# Fitting a minibinder to a HAD-IA family hydrolase

A leucine on a surface loop, with several binder side chains gathered around it, is the landmark of this site. The target is a HAD-IA family hydrolase from an unclassified Lactococcus, and the binder is a helical miniprotein of 72 residues. The structures here are computed rather than measured, so every effect on binding is a prediction too.

Target sequence: MKKTLLFDMDGTLIESHVGILNSLKYMFEQLKLPVPPDFELMRFVGPPLEQSLEEGYQMRGQALENAVALFRSHYREVGIYQNHLYEGIPTLLKNLKALDYRLYVATSKPTLAATEIAKRLDIAPYFTEIVGSSPLHKTKADVIGAILAAENRADCLMIGDTKFDILGANAQKLDSIGVLYGYGNQAELLAAGATKIASKVTDLLNVIESDKG

Starting binder sequence: SFREKFEGMSFEELIEELKELAKETKKQVHRRAFLELAKKAAEASDPAEKEEYRKLIIETLTFFREEQEAAQ

The two are predicted to dock like this:
Amino acid sequence: MKKTLLFDMDGTLIESHVGILNSLKYMFEQLKLPVPPDFELMRFVGPPLEQSLEEGYQMRGQALENAVALFRSHYREVGIYQNHLYEGIPTLLKNLKALDYRLYVATSKPTLAATEIAKRLDIAPYFTEIVGSSPLHKTKADVIGAILAAENRADCLMIGDTKFDILGANAQKLDSIGVLYGYGNQAELLAAGATKIASKVTDLLNVIESDKG
Amino acid sequence: SFREKFEGMSFEELIEELKELAKETKKQVHRRAFLELAKKAAEASDPAEKEEYRKLIIETLTFFREEQEAAQ
């Protein structure tokens, strides 16, 4: 049974898209670019911001750096407060700690932002470490790999809501649980190779402890 | 800017800056990553490899020093 759990943040622990979308809208406005509709902006929730801007908007070099800086300035002042825990998360984390699980956050969000949110929402103490993106850890696979330097891979399980979480886990040879209450969907998670699926926060403990895929 | 400061440093100076950042860093994942990068950069002998480490060190130092400044 796996006793070390790696949680994604956006779409898994917190409902956070409002703050992300508002900061993206600010970024596009400041760059004097047309602001995409919300459904296109939702594609930024999950993967690293830099990756989405490079792949979706072909931003490189100084243009990429400027865009990221604009997003982060607004996120730091405004967007970082526009989120909340999914219902049931505090109870889940409390129960997992009572069962001697070791918990990590593995997020595409920069570590500082993730840490500040976790402190404000009173969940930071449950986690051995909160690990986010940086130049050294640009992908979800990199973030997971950084955690694995301190943990036994065979005891680790990734929990996330989008295909990026599942693909990151696969690259690091971890089993995964795809959750359906976040920003991805079941077809996407299964196609990416999720080991198990959990429909609701209240199902997670049972799925975590299940031997069935 | 931090980037301009670091771009003006020698390779050896950049390695020492990264070790100094590691001493200041409380998060073990980051501290471990900085020290591993510094070690690999110091051991590099191929000029192309050294240039890749130089770029990554500058990017890393810039990012984390800006994060530290913003957090204050």
């Amino acid at each position: 049974m796996k006793k070390t759990l790696l949680f994604d943040m956006d779409g898994t622990l917190i409902e956070s898209h409002v703050g992300i979308l508002n900061s993206l809208k600010y970024m596009f406005e400041q760059l004097k670019l047309p602001v995409p509709p919300d459904f296109e902006l939702m594609r930024f929730v999950g993967p690293p911001l830099e990756q989405s801007l490079e792949e979706g908007y072909q931003m490189r070099g100084q243009a990429l750096e400027n865009a990221v800086a604009l997003f982060r300035s607004h996120y730091r002042e405004v967007g970082i407060y526009q989120n909340h825990l999914y219902e049931g998360i505090p109870t889940l984390l409390k129960n997992l700690k009572a069962l001697d699980y070791r918990l990590y956050v593995a997020t595409s969000k920069p570590t500082l932002a993730a840490t500040e949110i976790a402190k404000r929402l009173d969940i930071a103490p449950y986690f051995t470490e909160i690990v986010g993106s940086s130049p050294l850890h640009k992908t979800k696979a990199d973030v997971i790999g950084a955690i694995l330097a301190a943990e036994n891979r065979a005891d680790c399980l990734m929990i996330g809501d989008t295909k990026f979480d599942i693909l990151g886990a696969n690259a690091q040879k971890l089993d995964s649980i795809g959750v359906l209450y976040g920003y991805g969907n079941q077809a996407e998670l299964l196609a990416a190779g999720a080991t198990k699926i959990a429909s609701k926060v209240t199902d997670l403990l049972n799925v975590i402890e299940s031997d069935k895929g | 800017s931090f980037r301009e400061k670091f771009e003006g440093m020698s390779f050896e100076e950049l390695i020492e800056e990264l070790k100094e950042l590691a001493k200041e860093t409380k998060k073990q994942v980051h501290r471990r990553a900085f020290l591993e990068l510094a070690k690999k950069a110091a051991e590099a002998s191929d000029p192309a490899e050294k240039e890749e480490y130089r770029k990554l060190i500058i990017e890393t130092l810039t990012f984390f020093r800006e994060e530290q400044e913003a957090a204050q």

That leucine is the target's Leu136, which meets Phe34 from the binder's third helix and Leu56 and Thr60 from its fourth. Binder Val29 rests on the target's Glu129, Val131 and Ala146. Each variant is made from the best design so far and compared with it.

## The loop around the target's Leu136

What happens with p.Phe34Val/p.Leu37Lys/p.Glu59Gln/p.Phe63Leu? Predicted binding is greatly reduced, and the binder cannot be placed reliably. Beforehand, binder Phe34 and Phe63 cover the target's Ser134 to Leu136, Leu37 grazes Leu136, and Glu59 forms a salt bridge with target Lys138. Losing both rings may uncover the loop, but no single mutation can be blamed.

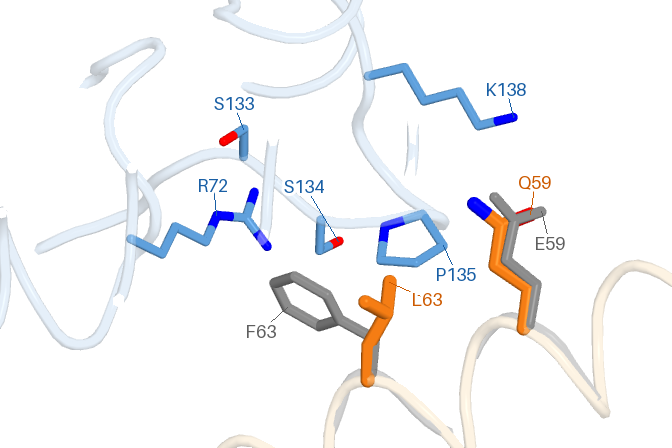
With old side chains gray, new ones orange and target residues blue, p.Glu59Gln/p.Phe63Leu is overlaid on the earlier pose beside Ser134, Pro135 and Lys138. Only one of the repeated predictions is pictured each time, with dashes for its possible hydrogen bonds; the description keeps to bonds found in a majority of the models.

How does p.Glu59Tyr/p.Phe64Leu fare? It sharply reduces predicted binding. These fourth-helix mutations remove the charge that pairs with target Lys138 and the ring that lies on target Ser134. Without a dependable model of the complex, what the replacements touch is unknown.

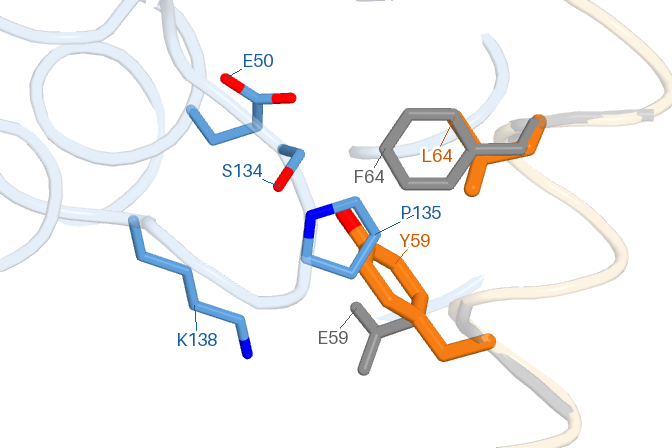
The mutations p.Glu59Tyr/p.Phe64Leu are superimposed on the earlier pose near target Ser134, Pro135 and Lys138.

And p.Ala33Asn/p.Leu56Ser/p.Phe64Leu/p.Ala71Leu? Predicted binding is again much reduced, with no clear docking arrangement. Originally, binder Ala33 skims target Leu136 and His137, while Leu56, Phe64 and Ala71 meet target Leu136, Ser134 and Leu112, respectively. Polar asparagine and serine may be poor neighbors for the loop's leucine.

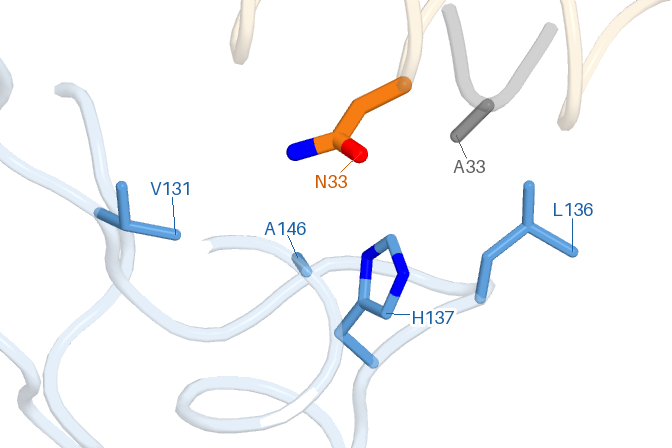
The mutation p.Ala33Asn appears with target Val131, Leu136, His137 and Ala146.

What follows from p.Val29Leu/p.Leu56Met/p.Glu59Ala/p.Phe63Ala? Predicted binding is strongly reduced, and the binder's position becomes uncertain. Leucine may fit less well than valine between target Val131 and Ala146, while the alanines remove side chains that cover target Pro135. The effect of methionine near target Leu136 cannot be separated from these.

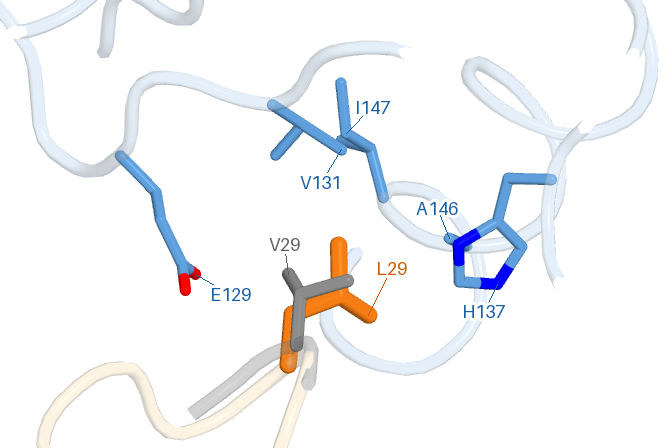
Laid onto the earlier pose, p.Val29Leu is shown among target Glu129, Val131, Ala146 and Ile147.

## The target's Thr111 helix and the neighboring strand

What does p.Phe63Ile/p.Glu67Arg do? It greatly reduces predicted binding, leaving no trustworthy pose. Branched isoleucine replaces a flat ring on target Ser134 and Pro135, and arginine reverses the charge beside target Leu112. Either could be responsible, and the starting design stays in place.

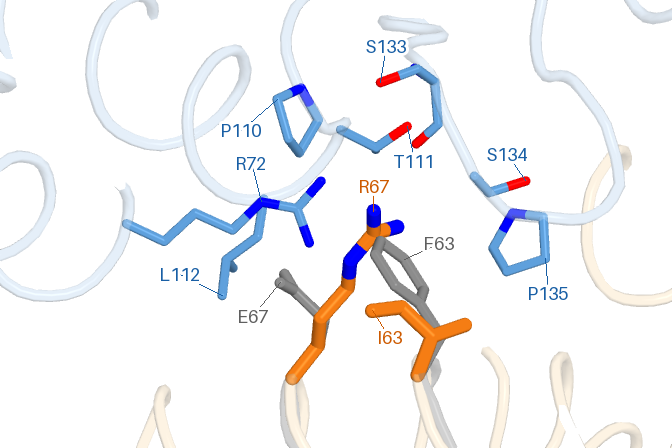
The pair p.Phe63Ile/p.Glu67Arg is overlaid on the earlier pose by target Thr111, Leu112, Ser134 and Pro135.

How about p.Phe11Tyr/p.Gln28Pro/p.His30Ala/p.Phe63Tyr? Predicted binding is greatly improved, and all four mutations carry forward. Binder position 28 loses its backbone hydrogen bond to target Glu129, while position 30 gains one and leaves target Thr111. Binder Lys27 shifts from Thr111 to Glu129, and Val29 reaches target Ile147, suggesting that this segment settles better along the strand.

Binder Tyr63 preserves the aromatic packing on target Ser134 and Pro135, position 11 makes no lasting contact, and Glu59 loses its salt bridge. The gain belongs to the set as a whole.

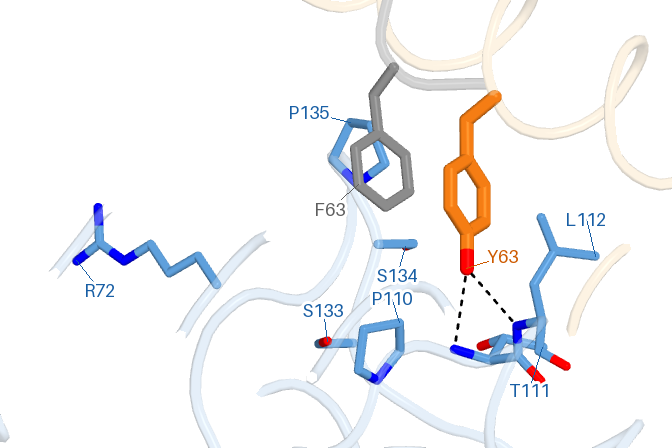
The mutation p.Phe63Tyr is drawn with target Thr111, Leu112, Ser134 and Pro135.

Where does p.Ala33Gly/p.Glu67Met lead? Predicted binding is improved, making this the best design so far. Binder Met67 lies against both Thr111 and Leu112 of the target, where glutamate meets only Leu112, and a flexible nonpolar chain plausibly suits their methyl groups better. Binder Gly33 only brushes target Leu136. Elsewhere, binder Pro28 settles on target Thr128 and Leu56 leaves Leu136, so methionine may not be the whole explanation.

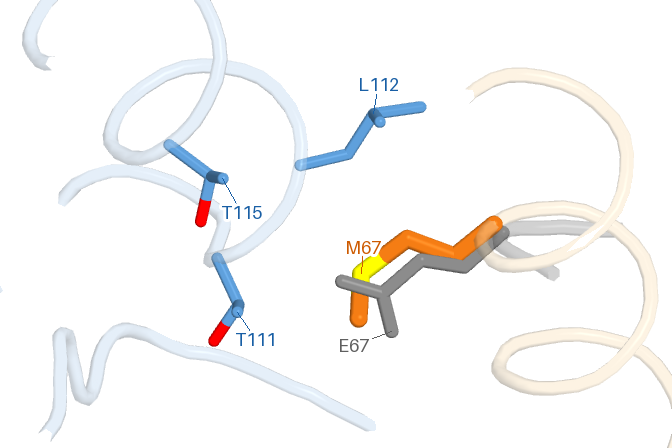
Target Thr111, Leu112 and Thr115 are shown around p.Glu67Met.

What comes of p.Lys27Gly/p.Ala30Tyr? The pair improves predicted binding, and both mutations are kept. Glycine gives up the lysine's hydrogen bond to the backbone of target Thr128 and most of its contact with Glu129. Binder Tyr30 retains the backbone bond to Glu129 and spreads across the target's Thr111, Glu129, Val131 and His137, adding hydrogen bonds to Thr111 and the backbone of Gly132. Binder Val29 also gains target Tyr104. A ring tipped with a hydroxyl seems well matched to this partly polar surface, probably outweighing the lysine's lost contacts.

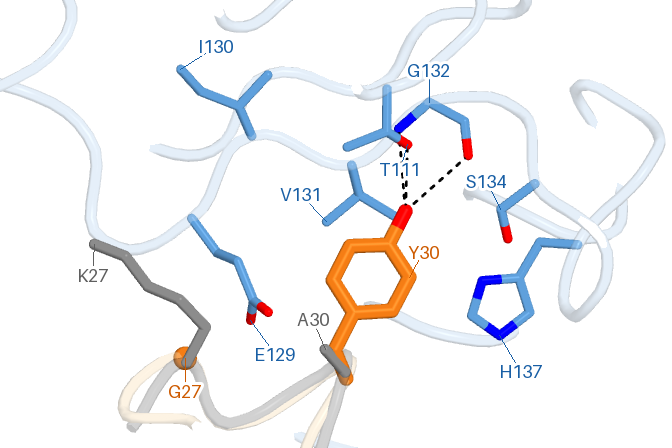
The pair p.Lys27Gly/p.Ala30Tyr appears with target Thr111, Glu129, Val131, Gly132 and His137.

## The rim and center of the interface

What is the effect of p.Glu59Lys/p.Ala71Tyr? Predicted binding is essentially unchanged, so neither mutation is adopted. Binder Lys59 touches target Pro135 just as glutamate does, suggesting that charge matters little here. Binder Tyr71 rests on target Thr115 and Lys119, where alanine hardly reaches, yet the added contact brings no evident benefit.

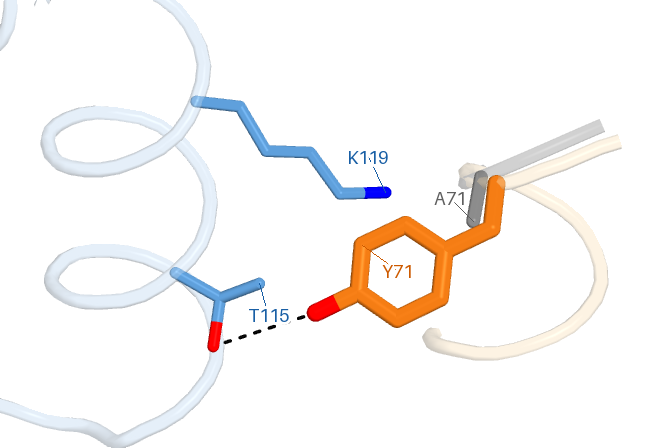
The mutation p.Ala71Tyr is shown beside target Thr115 and Lys119.

How does the design respond to p.Val29Trp/p.Phe34Met? Predicted binding is severely reduced, and no convincing complex emerges. Binder Val29 nestles among the target's Tyr104, Glu129, Val131, Ala146 and Ile147, a space probably too small for tryptophan. Methionine also takes a ring away from target Leu136, which may contribute.

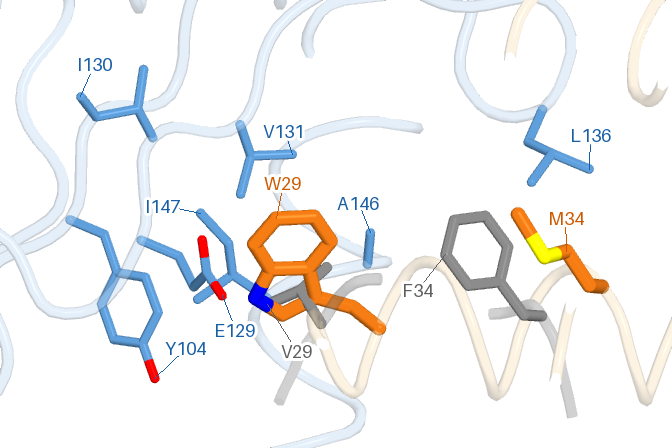
The mutations p.Val29Trp/p.Phe34Met are drawn with target Tyr104, Val131, Leu136, Ala146 and Ile147.

What about p.Gly33Tyr/p.Glu59Asp/p.Phe64Ile/p.Ala71Gly? Predicted binding is reduced by a wide margin. Binder Tyr33 gains packing against target Leu136, but Phe34 loses it, as though the new ring displaces the old. Binder Asp59 and Gly71 have no stable partners, and Ile64 leaves target Ser134. The disturbance spreads: binder Tyr30 loses target His137, and Tyr63 loses a hydrogen bond that it makes to the backbone of target Thr111 in the best design so far.

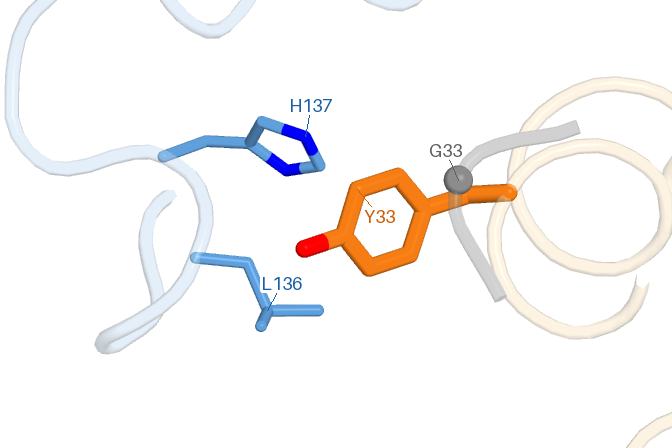
Target Leu136 and His137 accompany p.Gly33Tyr.

## Between the target's Thr111 and Pro135

How does p.Tyr30Phe/p.Phe34Trp/p.Tyr63Gln/p.Ala71Val compare? Predicted binding is reduced. Binder Phe30 keeps the ring's packing but, lacking a hydroxyl, loses the hydrogen bonds to target Thr111 and Gly132. Binder Gln63 still meets target Pro135, but gives up Ser134 and the tyrosine's bonds to the backbone of Thr111 and Leu112. Binder Trp34 and Val71 make only glancing contacts, and Leu56 replaces Thr60 against target Leu136. The lost hydrogen bonds are a plausible cause, though not an isolated one.

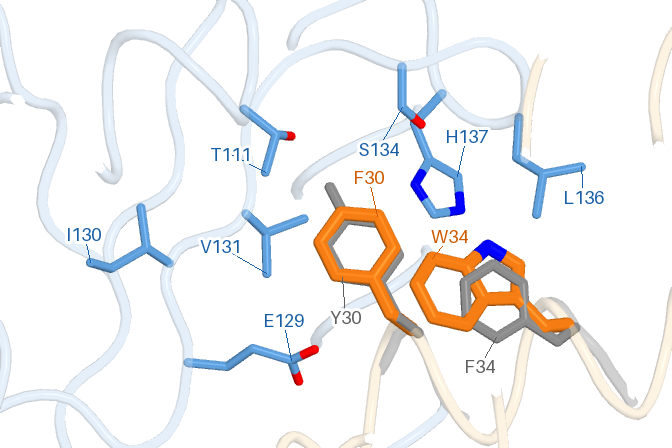
The pair p.Tyr30Phe/p.Phe34Trp is shown with target Thr111, Glu129, Val131, Leu136 and His137.

What happens with p.Ser45Thr/p.Glu59Asp? It leaves predicted binding about unchanged and is not carried forward. Binder position 45, in a loop, has no persistent target contact either way, and the shorter Asp59 still reaches target Pro135. Aspartate alone is therefore unlikely to explain the large loss in the earlier variant containing it.

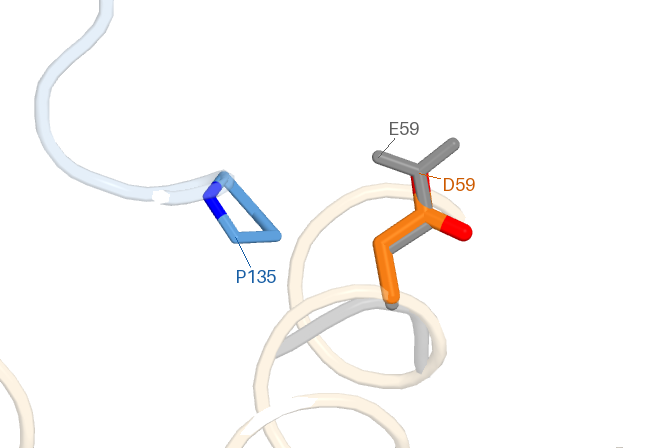
The mutation p.Glu59Asp sits next to target Pro135.

And what of p.Tyr30Leu/p.Lys50Glu/p.Thr60Ile/p.Tyr63Glu? Here predicted binding is greatly reduced. Binder Leu30 retains only the backbone bond to target Glu129, and Glu63 only the packing against target Pro135. Binder Ile60 adds Pro135 to its contact with Leu136, while position 50 stays out of the interface. The loss exceeds that of the variant with Phe30, consistent with the ring itself mattering, although the other mutations differ too.

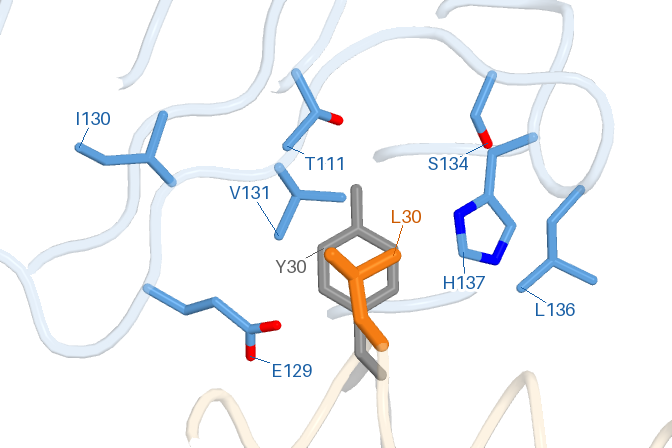
Target Thr111, Glu129, Val131 and His137 are drawn around p.Tyr30Leu.

## The patch by the target's Thr128 and Ala150

Where does p.Pro28Trp/p.Phe34Lys take the design? Predicted binding is sharply reduced. Binder Trp28 trades proline's contact with target Thr128 for Ala150 and a backbone hydrogen bond to Glu129. Its neighbors lose packing, Val29 with target Tyr104 and Tyr30 with Glu129. Charged Lys34 scarcely reaches target Leu136, though binder Phe64 now meets it. Both the added bulk and the missing nonpolar ring could be costly.

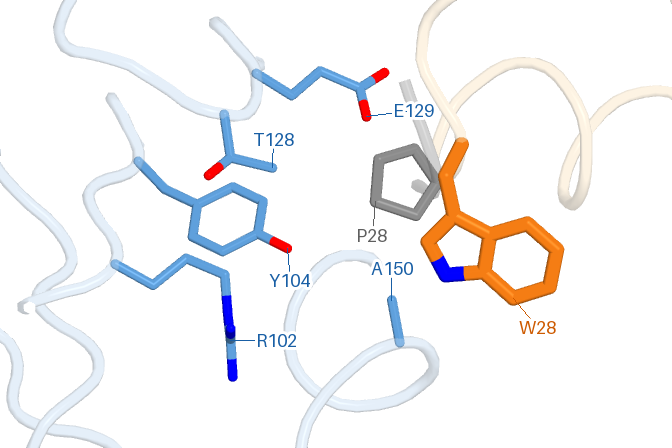
The mutation p.Pro28Trp appears with target Tyr104, Thr128, Glu129 and Ala150.

What does p.Gly27Leu/p.Pro28Arg/p.Arg32Lys/p.Leu37Trp bring? Predicted binding is heavily reduced, and the pose is too uncertain for contacts to explain why. Beforehand, binder Pro28 rests on target Thr128 and Arg32 on target Ala149 and Ala150, while Gly27 and Leu37 touch only lightly. Replacing glycine and proline might reshape the entry to the binder's third helix.

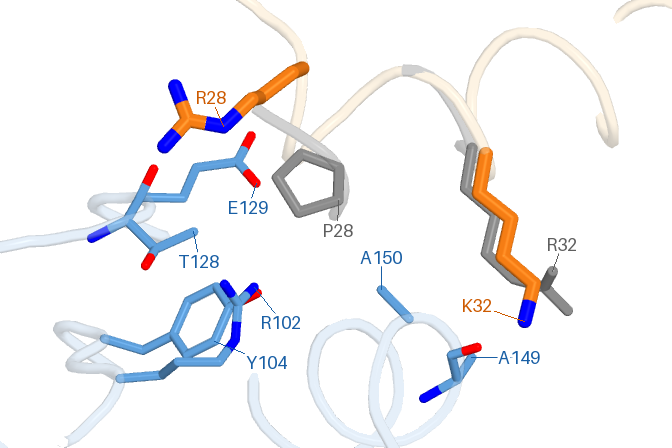
Placed on the earlier pose, p.Pro28Arg/p.Arg32Lys is shown near target Arg102, Thr128, Ala149 and Ala150.

## The whole interface

The best design overall carries p.Phe11Tyr/p.Lys27Gly/p.Gln28Pro/p.His30Tyr/p.Ala33Gly/p.Phe63Tyr/p.Glu67Met, and its predicted binding is greatly improved over the start, with a confidently modeled interface.

Final binder sequence: SFREKFEGMSYEELIEELKELAKETKGPVYRRGFLELAKKAAEASDPAEKEEYRKLIIETLTYFREMQEAAQ

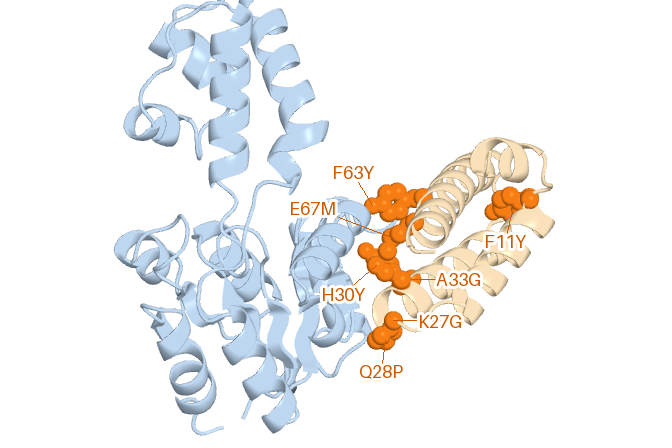
The final complex shows the target in pale blue and the binder in pale orange, with side chains that differ from the start as orange spheres.

The predictions favor a binder that holds both the target's Glu129 strand and its Leu136 loop. Along the strand, they favor proline at binder position 28, compact valine at 29 and tyrosine at 30, which supplies both packing and hydrogen bonds. Over the loop, they favor phenylalanine at binder positions 34 and 64, supported by Thr60, and a tyrosine at 63 that also reaches the backbone of target Thr111 and Leu112. Nonpolar methionine at 67 appears to suit that same target helix.

Binder position 59 tolerates either charge, and extra contact from 71 shows no clear gain. Because the mutations come in groups, the cautions are inferences: avoid enlarging Val29, crowding positions 28 and 33, putting charge against the target's Leu136, or removing the binder's rings at 30, 34, 63 and 64.